# Fitting a nanobody to an HpyO/CreE-like FAD/NAD(P)-binding domain

This site posed a problem of mixed chemistry: a binder had to cover greasy helical side chains while also satisfying the charges and exposed backbone of the neighbouring loops. The target was an FAD-dependent urate hydroxylase HpyO/Asp monooxygenase CreE-like FAD/NAD(P)-binding domain-containing protein from Nostocaceae, possibly just one domain of it. Nothing here was measured; every structure and outcome was computed.

Target sequence: MNSSTLNLNISPVTFAIIGGGFSGSLVAANLLRNATMPLSIKLIERNSEVGRGVAYGTQVNCHLLNVPAGKMSAFPDELNHFLNWLHQNGHQEVTAATFVPRQVYGDYVQATLKEAEVNAPANVRLERIVDKAIAIETTTHSTTVYLSSGQRLYVKKLY

Starting nanobody: QVQLVESGGGLVQPGGSLRLSCAASRSLIIFLAMGWYRQAPGKERESVASHYRLGETDYADSVKGRFTISRDNAKNTVYLQMNSLKPEDTAVYYCTTIDFGGEIVSWGQGTQVTVSS

Numbering runs sequentially along each chain, without an antibody scheme. Every substitution was in the binder, and each variant was built on and compared with the baseline, the best design up to that point.

In the starting model, the binder's CDR1 lay against target S23 and Y159, and CDR2 covered the target loop from K71 to L79. CDR3 reached target N66 and set binder F100 among target F22, S23, L26, M72 and Y105.

## The CDR2 rim and the CDR3 turn

L32M/L54G ranked far worse. Binder L54 had rested against target S73, P76 and L79, whereas glycine only grazed the last two. In CDR1, M32 traded target V67 for M72. Binder F100 lost touch with that same methionine, and binder R53 lost its hydrogen bond to the backbone of target A74. Stripping the leucine's nonpolar surface probably hurt, though M32 may have contributed.

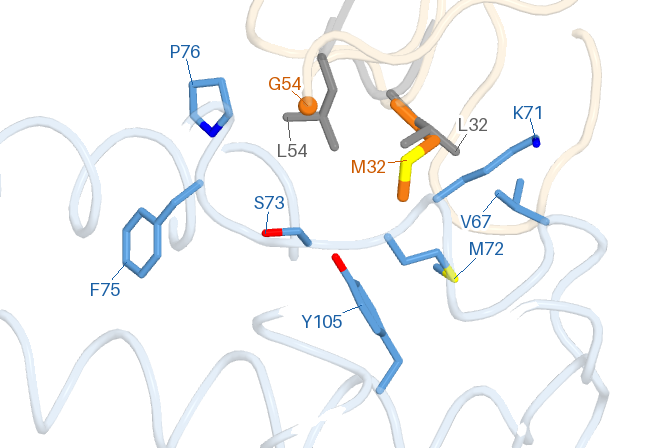
L54G and L32M are shown near target V67, M72, S73 and P76, with old side chains gray, new ones orange and target residues blue. Here and below, any dashes link polar atoms that lie close in one sampled model; the description keeps to bonds found in a majority of the models.

I30N/G101F was predicted to weaken binding. Binder N30 kept the backbone hydrogen bond to target S23 but gave up the isoleucine's contact with target Y159. In CDR3, F101 preserved the backbone bond to target N66 and added contacts with target F22, L65 and R102. Binder E103 gained a salt bridge to that arginine, while target M72 swapped binder F100 for L32. These additions brought no net benefit, perhaps because asparagine suited the nonpolar surroundings poorly.

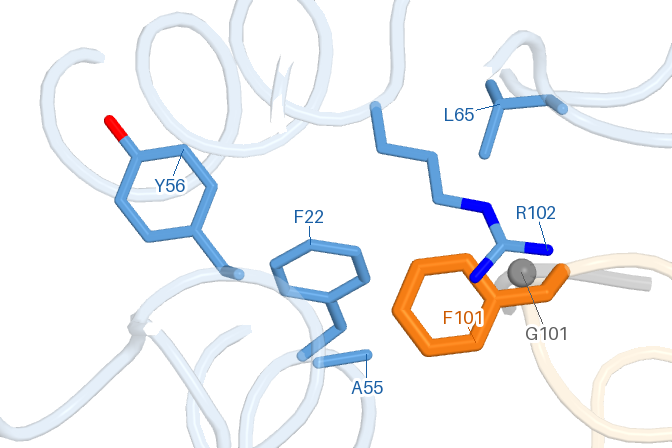
G101F is shown with target F22, L65 and R102.

Y52D/G101F came out behind in the prediction. Binder F101 reached target F22, A55, Y56 and R102, and the E103 salt bridge reappeared. Binder Y52 had lain along target K71, but aspartate found no lasting partner despite its complementary charge. Binder D58 also lost its salt bridge to K71, and binder E56 and L54 loosened their hold on target K71 and S73, respectively. A ring may have supported the lysine's hydrocarbon stem better than another acid could.

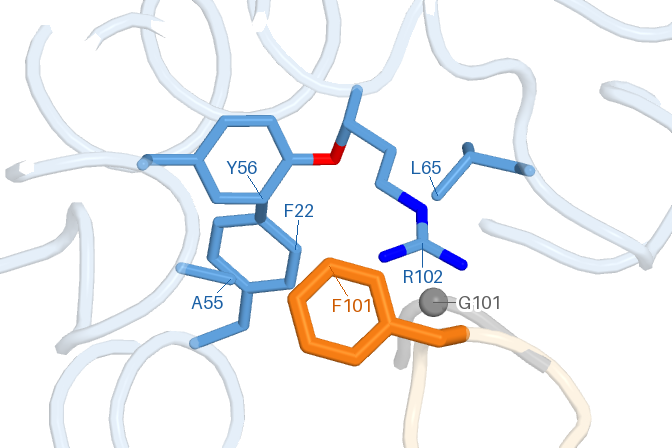
G101F appears beside target F22, A55, Y56 and R102.

With L54G/E103L, predicted binding was weaker. Glycine again left target P76 and L79 mostly uncovered, and binder F100 slipped off target M72. In CDR3, leucine could not reproduce the hydrogen bond from binder E103 to target N66. The drop was smaller than with L32M/L54G, possibly because binder R53 kept its bond this time.

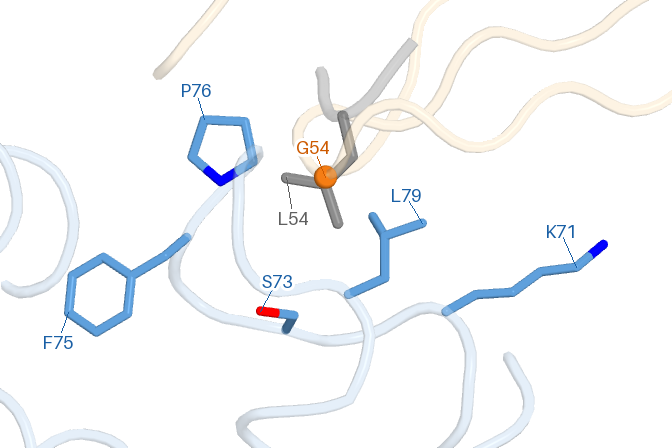
L54G is shown against target S73, P76 and L79.

## Backbone contacts and their neighbours

S27A/G101Q was predicted to impair binding severely. Binder S27 had touched target Y159, and binder G101 had bonded backbone to backbone with target N66. The variant could not be placed reliably, so its contacts offered no explanation. Phenylalanine had kept that backbone bond, which argued against a strict need for glycine at 101.

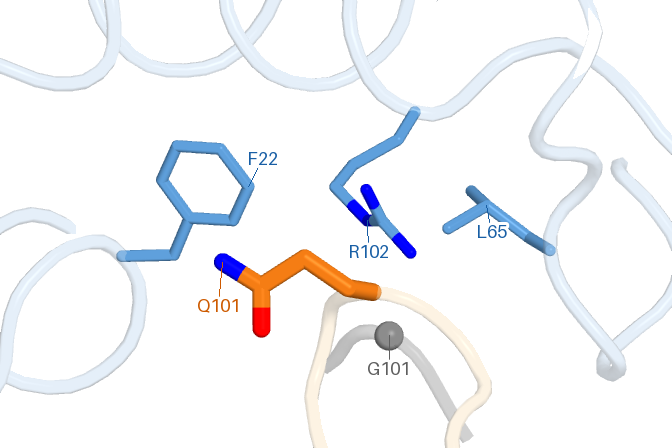
G101Q is shown near target F22, L65 and R102.

I30V/L54R ranked much worse, and its binding geometry was uncertain. Valine shortened the CDR1 side chain that had reached target Y159. Arginine put a positive charge on the CDR2 position facing target P76 and L79, close to target K71. Either change could have disturbed the fit.

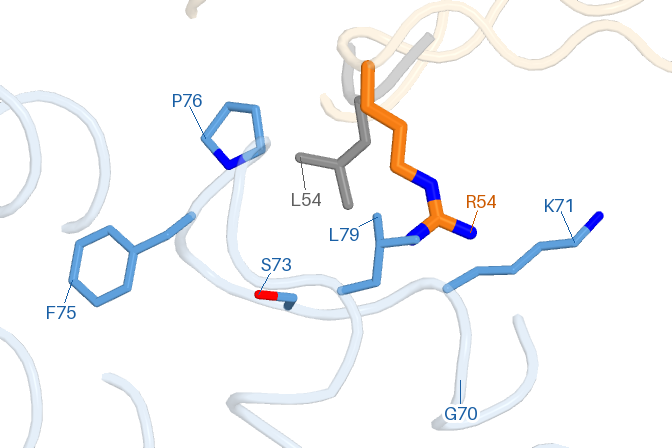
L54R is drawn among target K71, S73, P76 and L79.

For R26F/G102L, predicted binding was far weaker, with no dependable model of the complex. Binder R26 had hydrogen-bonded to the backbone of target I18 and Y159, which a phenyl ring cannot do. Binder G102 had only skimmed target N66 and V67, but there may have been little room for a leucine.

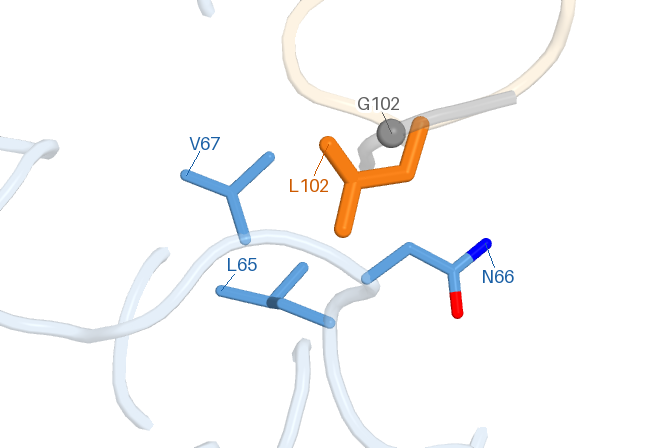
G102L is shown beside target L65, N66 and V67.

Y52D/R53I fell far behind in the prediction and yielded no trustworthy arrangement. It removed both the binder ring beside target K71 and the arginine that bonded to the backbone of target A74. Isoleucine has no side-chain donor, so CDR2 plausibly lost two neighbouring supports at once.

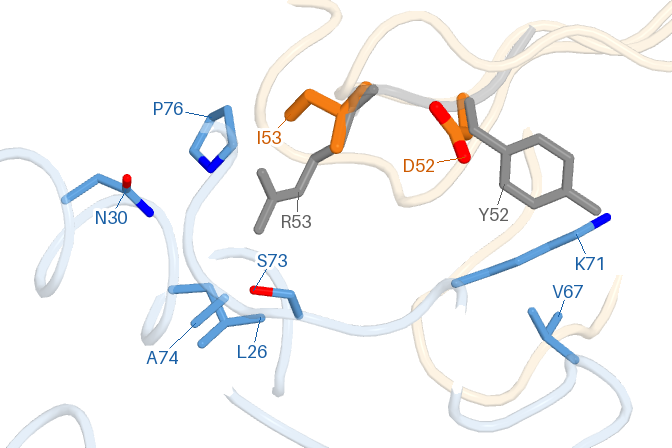
R53I and Y52D, laid onto the earlier design's pose, are shown with target K71, S73 and A74.

## The helical pocket and the flanking arginines

L54F/F100Y ranked worse. Binder F54 still covered target P76 and L79, exchanging S73 for A74 and F75. Binder Y100 stayed among target F22, S23, L26 and Y105 but lost M72. The added hydroxyl may have been awkward in this largely hydrophobic pocket, or the bulkier residue at 54 may have shifted the fit.

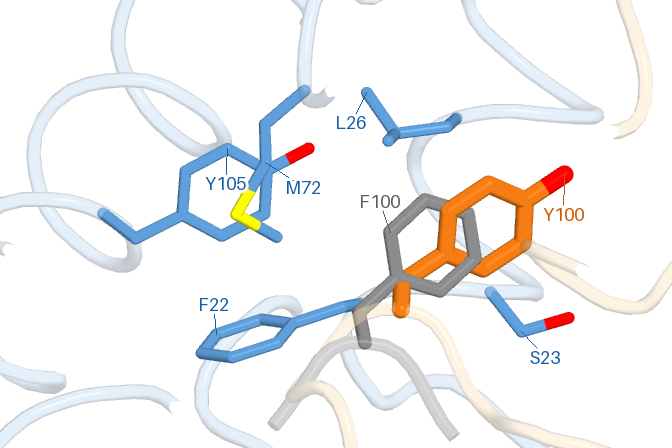
F100Y is shown among target F22, S23, L26, M72 and Y105.

F100I/G102I was predicted to weaken binding greatly, and where the binder sat was unclear. A short, branched isoleucine probably could not fill the space that binder F100 had occupied between target F22 and Y105. This variant also put bulk at binder 102, which left the cause unresolved.

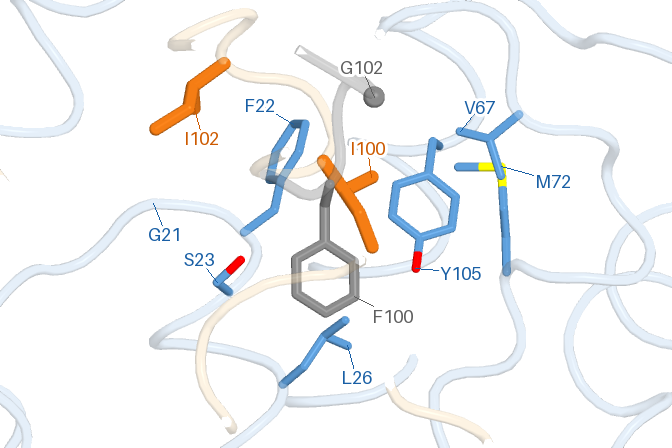
F100I and G102I appear with target F22, L26, V67, M72 and Y105.

R26P/R53K ranked far worse, without a credible bound structure. Both binder arginines had donated hydrogen bonds to target backbone, R26 at I18 and Y159 and R53 at A74. Proline cannot donate and restricts the loop, while lysine keeps the charge but lacks arginine's flat, multi-donor head. The pairing left open whether lysine alone would have been tolerated.

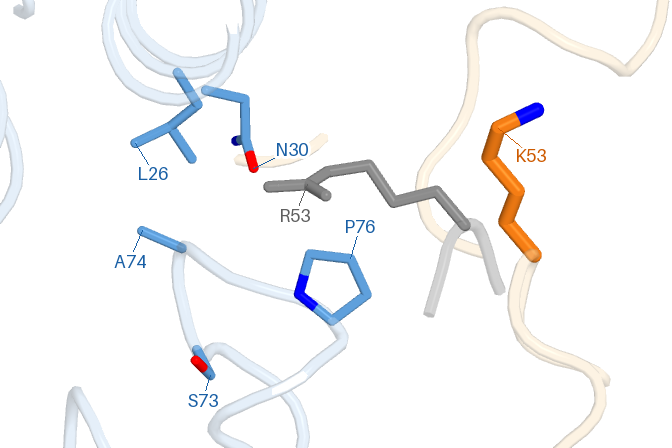
R53K is shown near target S73, A74 and P76.

## CDR1 and the edge of CDR3

I29D/I30M came out ahead in the prediction and became the baseline. Both binder isoleucines had leaned on target Y159. D29 made only glancing contact with target V27 and Y159, but M30 settled against target I17, S23 and V27 while keeping the backbone bond to S23. Methionine's long, flexible side chain seemed the likelier source of the gain, although it was not tested alone.

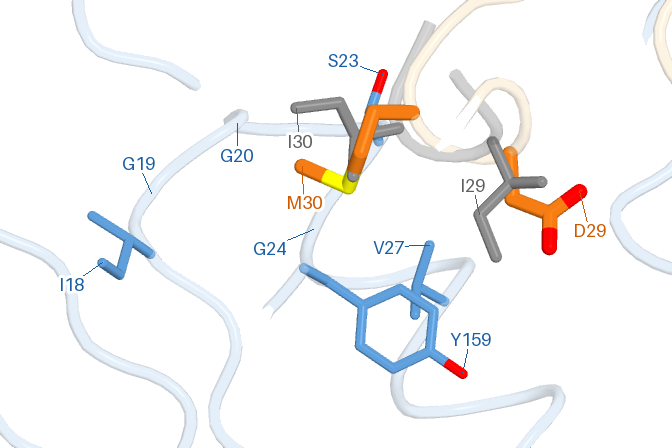
I30M and I29D are shown with target S23, G24, V27 and Y159.

S27I/E103R was predicted to impair binding badly, leaving the docking in doubt. Isoleucine added branched bulk where binder S27 had met target Y159. Arginine reversed the charge of the binder residue that had bonded to target N66, within possible reach of target R102. Crowding and repulsion were both plausible, but neither could be confirmed.

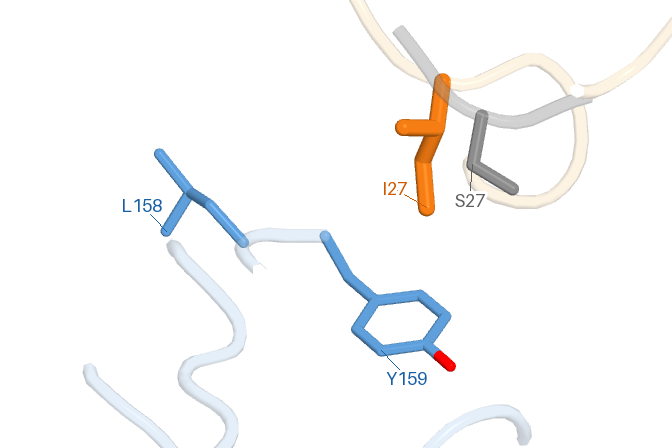
S27I is drawn next to target L158 and Y159.

D29W/E103H was predicted to strengthen binding, and both substitutions were carried into the baseline. Binder D29 had hardly engaged the target, whereas W29 reached target P76, a residue also covered by binder L54. Binder H103 lost the hydrogen bond to target N66 and found no regular partner. The contacts pointed to the indole against the proline ring as the benefit, and suggested that the glutamate's bond was dispensable here.

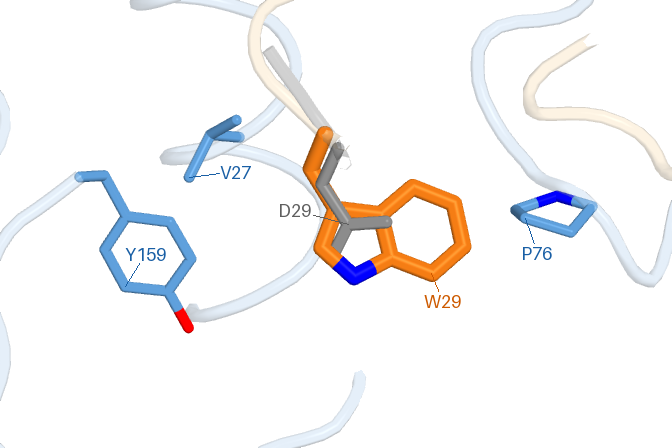
D29W is shown with target V27, P76 and Y159.

## The lysine loop and the terminal tyrosine

L32M/L54G, repeated on this baseline, ranked far worse. Binder M32 now touched both target V67 and M72, and binder Y52 also reached V67. However, G54 surrendered the leucine's contacts with target K71 and S73 and scarcely met P76 and L79. Binder R53 lost its bonds to the backbone of target S73 and A74, and binder R26 its bond to target Y159. The leucine may have helped position the binder as well as covering surface.

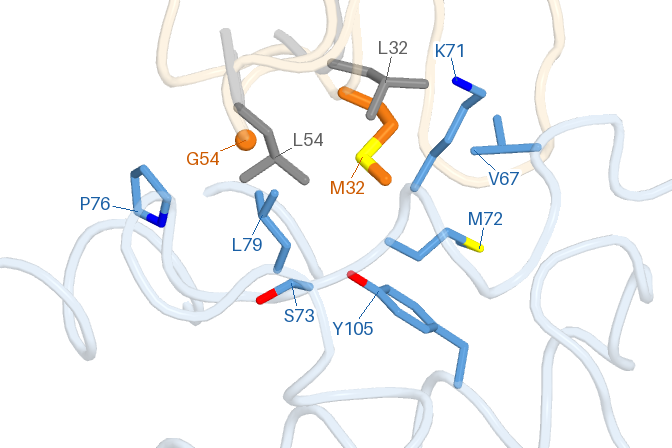
L54G and L32M appear with target V67, K71, M72, P76 and L79.

Predicted binding was much weaker with Y52S/E56Q. Binder S52 made no persistent contact where tyrosine had flanked target K71. Neutral Q56 only brushed target G70 and K71, where glutamate had formed a salt bridge. The lysine thus lost a nonpolar neighbour and a countercharge together, which probably explained the drop.

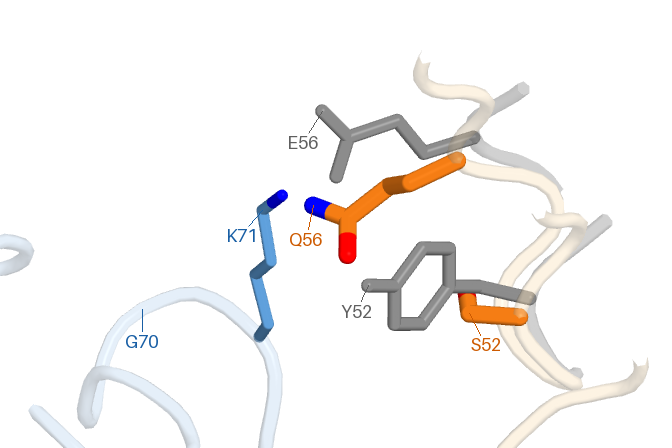
E56Q and Y52S are shown beside target G70 and K71.

R53G/L54G came out well behind in the prediction. Binder R53's bonds to target S73 and A74 vanished, as did binder L54's coverage from target K71 to L79, leaving both glycines faintly touching target P76. Binder F100 also lost target M72. Adjacent glycines may additionally have made CDR2 too flexible.

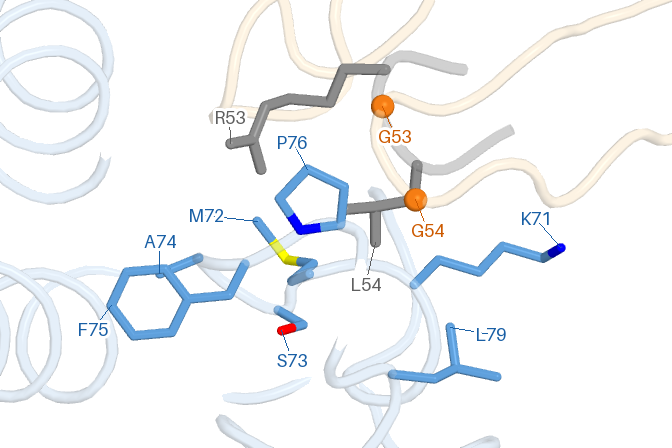
L54G and R53G are shown along target K71, S73, A74, P76 and L79.

R26L/S27W ranked far worse, and no convincing complex emerged. Leucine could not replace binder R26's hydrogen bonds to target I18 and Y159. Tryptophan may also have been too large for serine's place against that tyrosine.

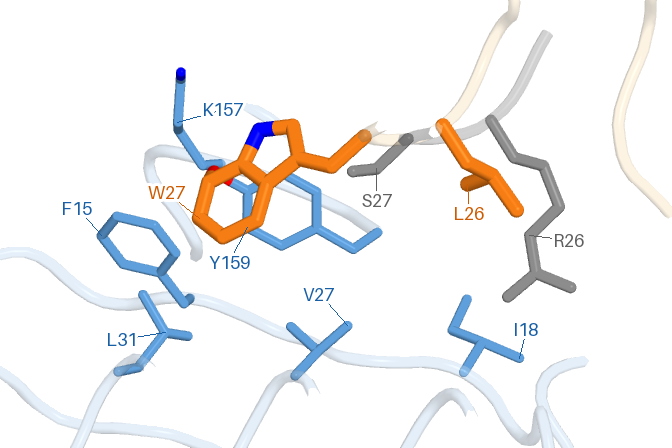
S27W and R26L are shown near target I18, K157 and Y159.

## What this target wants from a binder

The best design carried I29W/I30M/E103H. It ranked far better than the start, and its interface was modelled with confidence.

Final nanobody: QVQLVESGGGLVQPGGSLRLSCAASRSLWMFLAMGWYRQAPGKERESVASHYRLGETDYADSVKGRFTISRDNAKNTVYLQMNSLKPEDTAVYYCTTIDFGGHIVSWGQGTQVTVSS

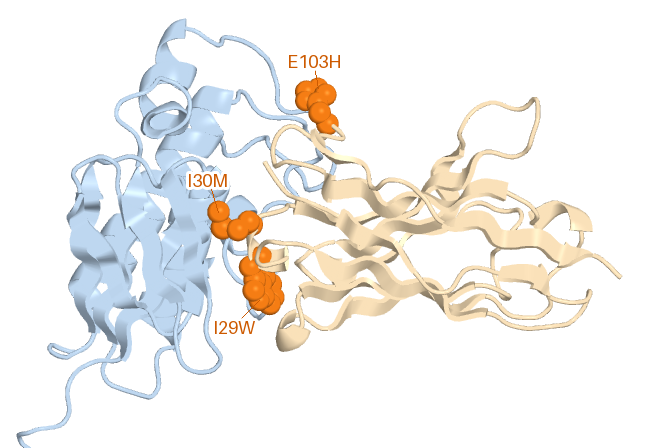
The whole final complex is shown with the target pale blue, the binder pale orange and the side chains that differ from the start as orange spheres.

Because substitutions came in pairs, these preferences for individual positions were inferences. The predictions favored substantial hydrophobic side chains at binder 29, 30, 54 and 100. W29 and L54 shared target P76, while M30 lay against target I17, S23, G24, V27 and Y159. F100 filled the pocket lined by target F22, L26, M72 and Y105, and binder L32 covered target V67 nearby.

On the polar side, the predictions favored arginines at binder 26 and 53 to bond with target backbone, and Y52 with the acids E56 and D58 around target K71. They also favored keeping binder S27 and the glycines at 101 and 102, while position 103 could do without a steady contact.

The changes to avoid, by these predictions, were trimming CDR2 side chains, replacing either arginine and adding bulk at binder 27 or 102. Extra contacts did not guarantee a better rank, since the variants that improved added hydrophobic coverage while leaving the CDR2 and F100 contacts in place.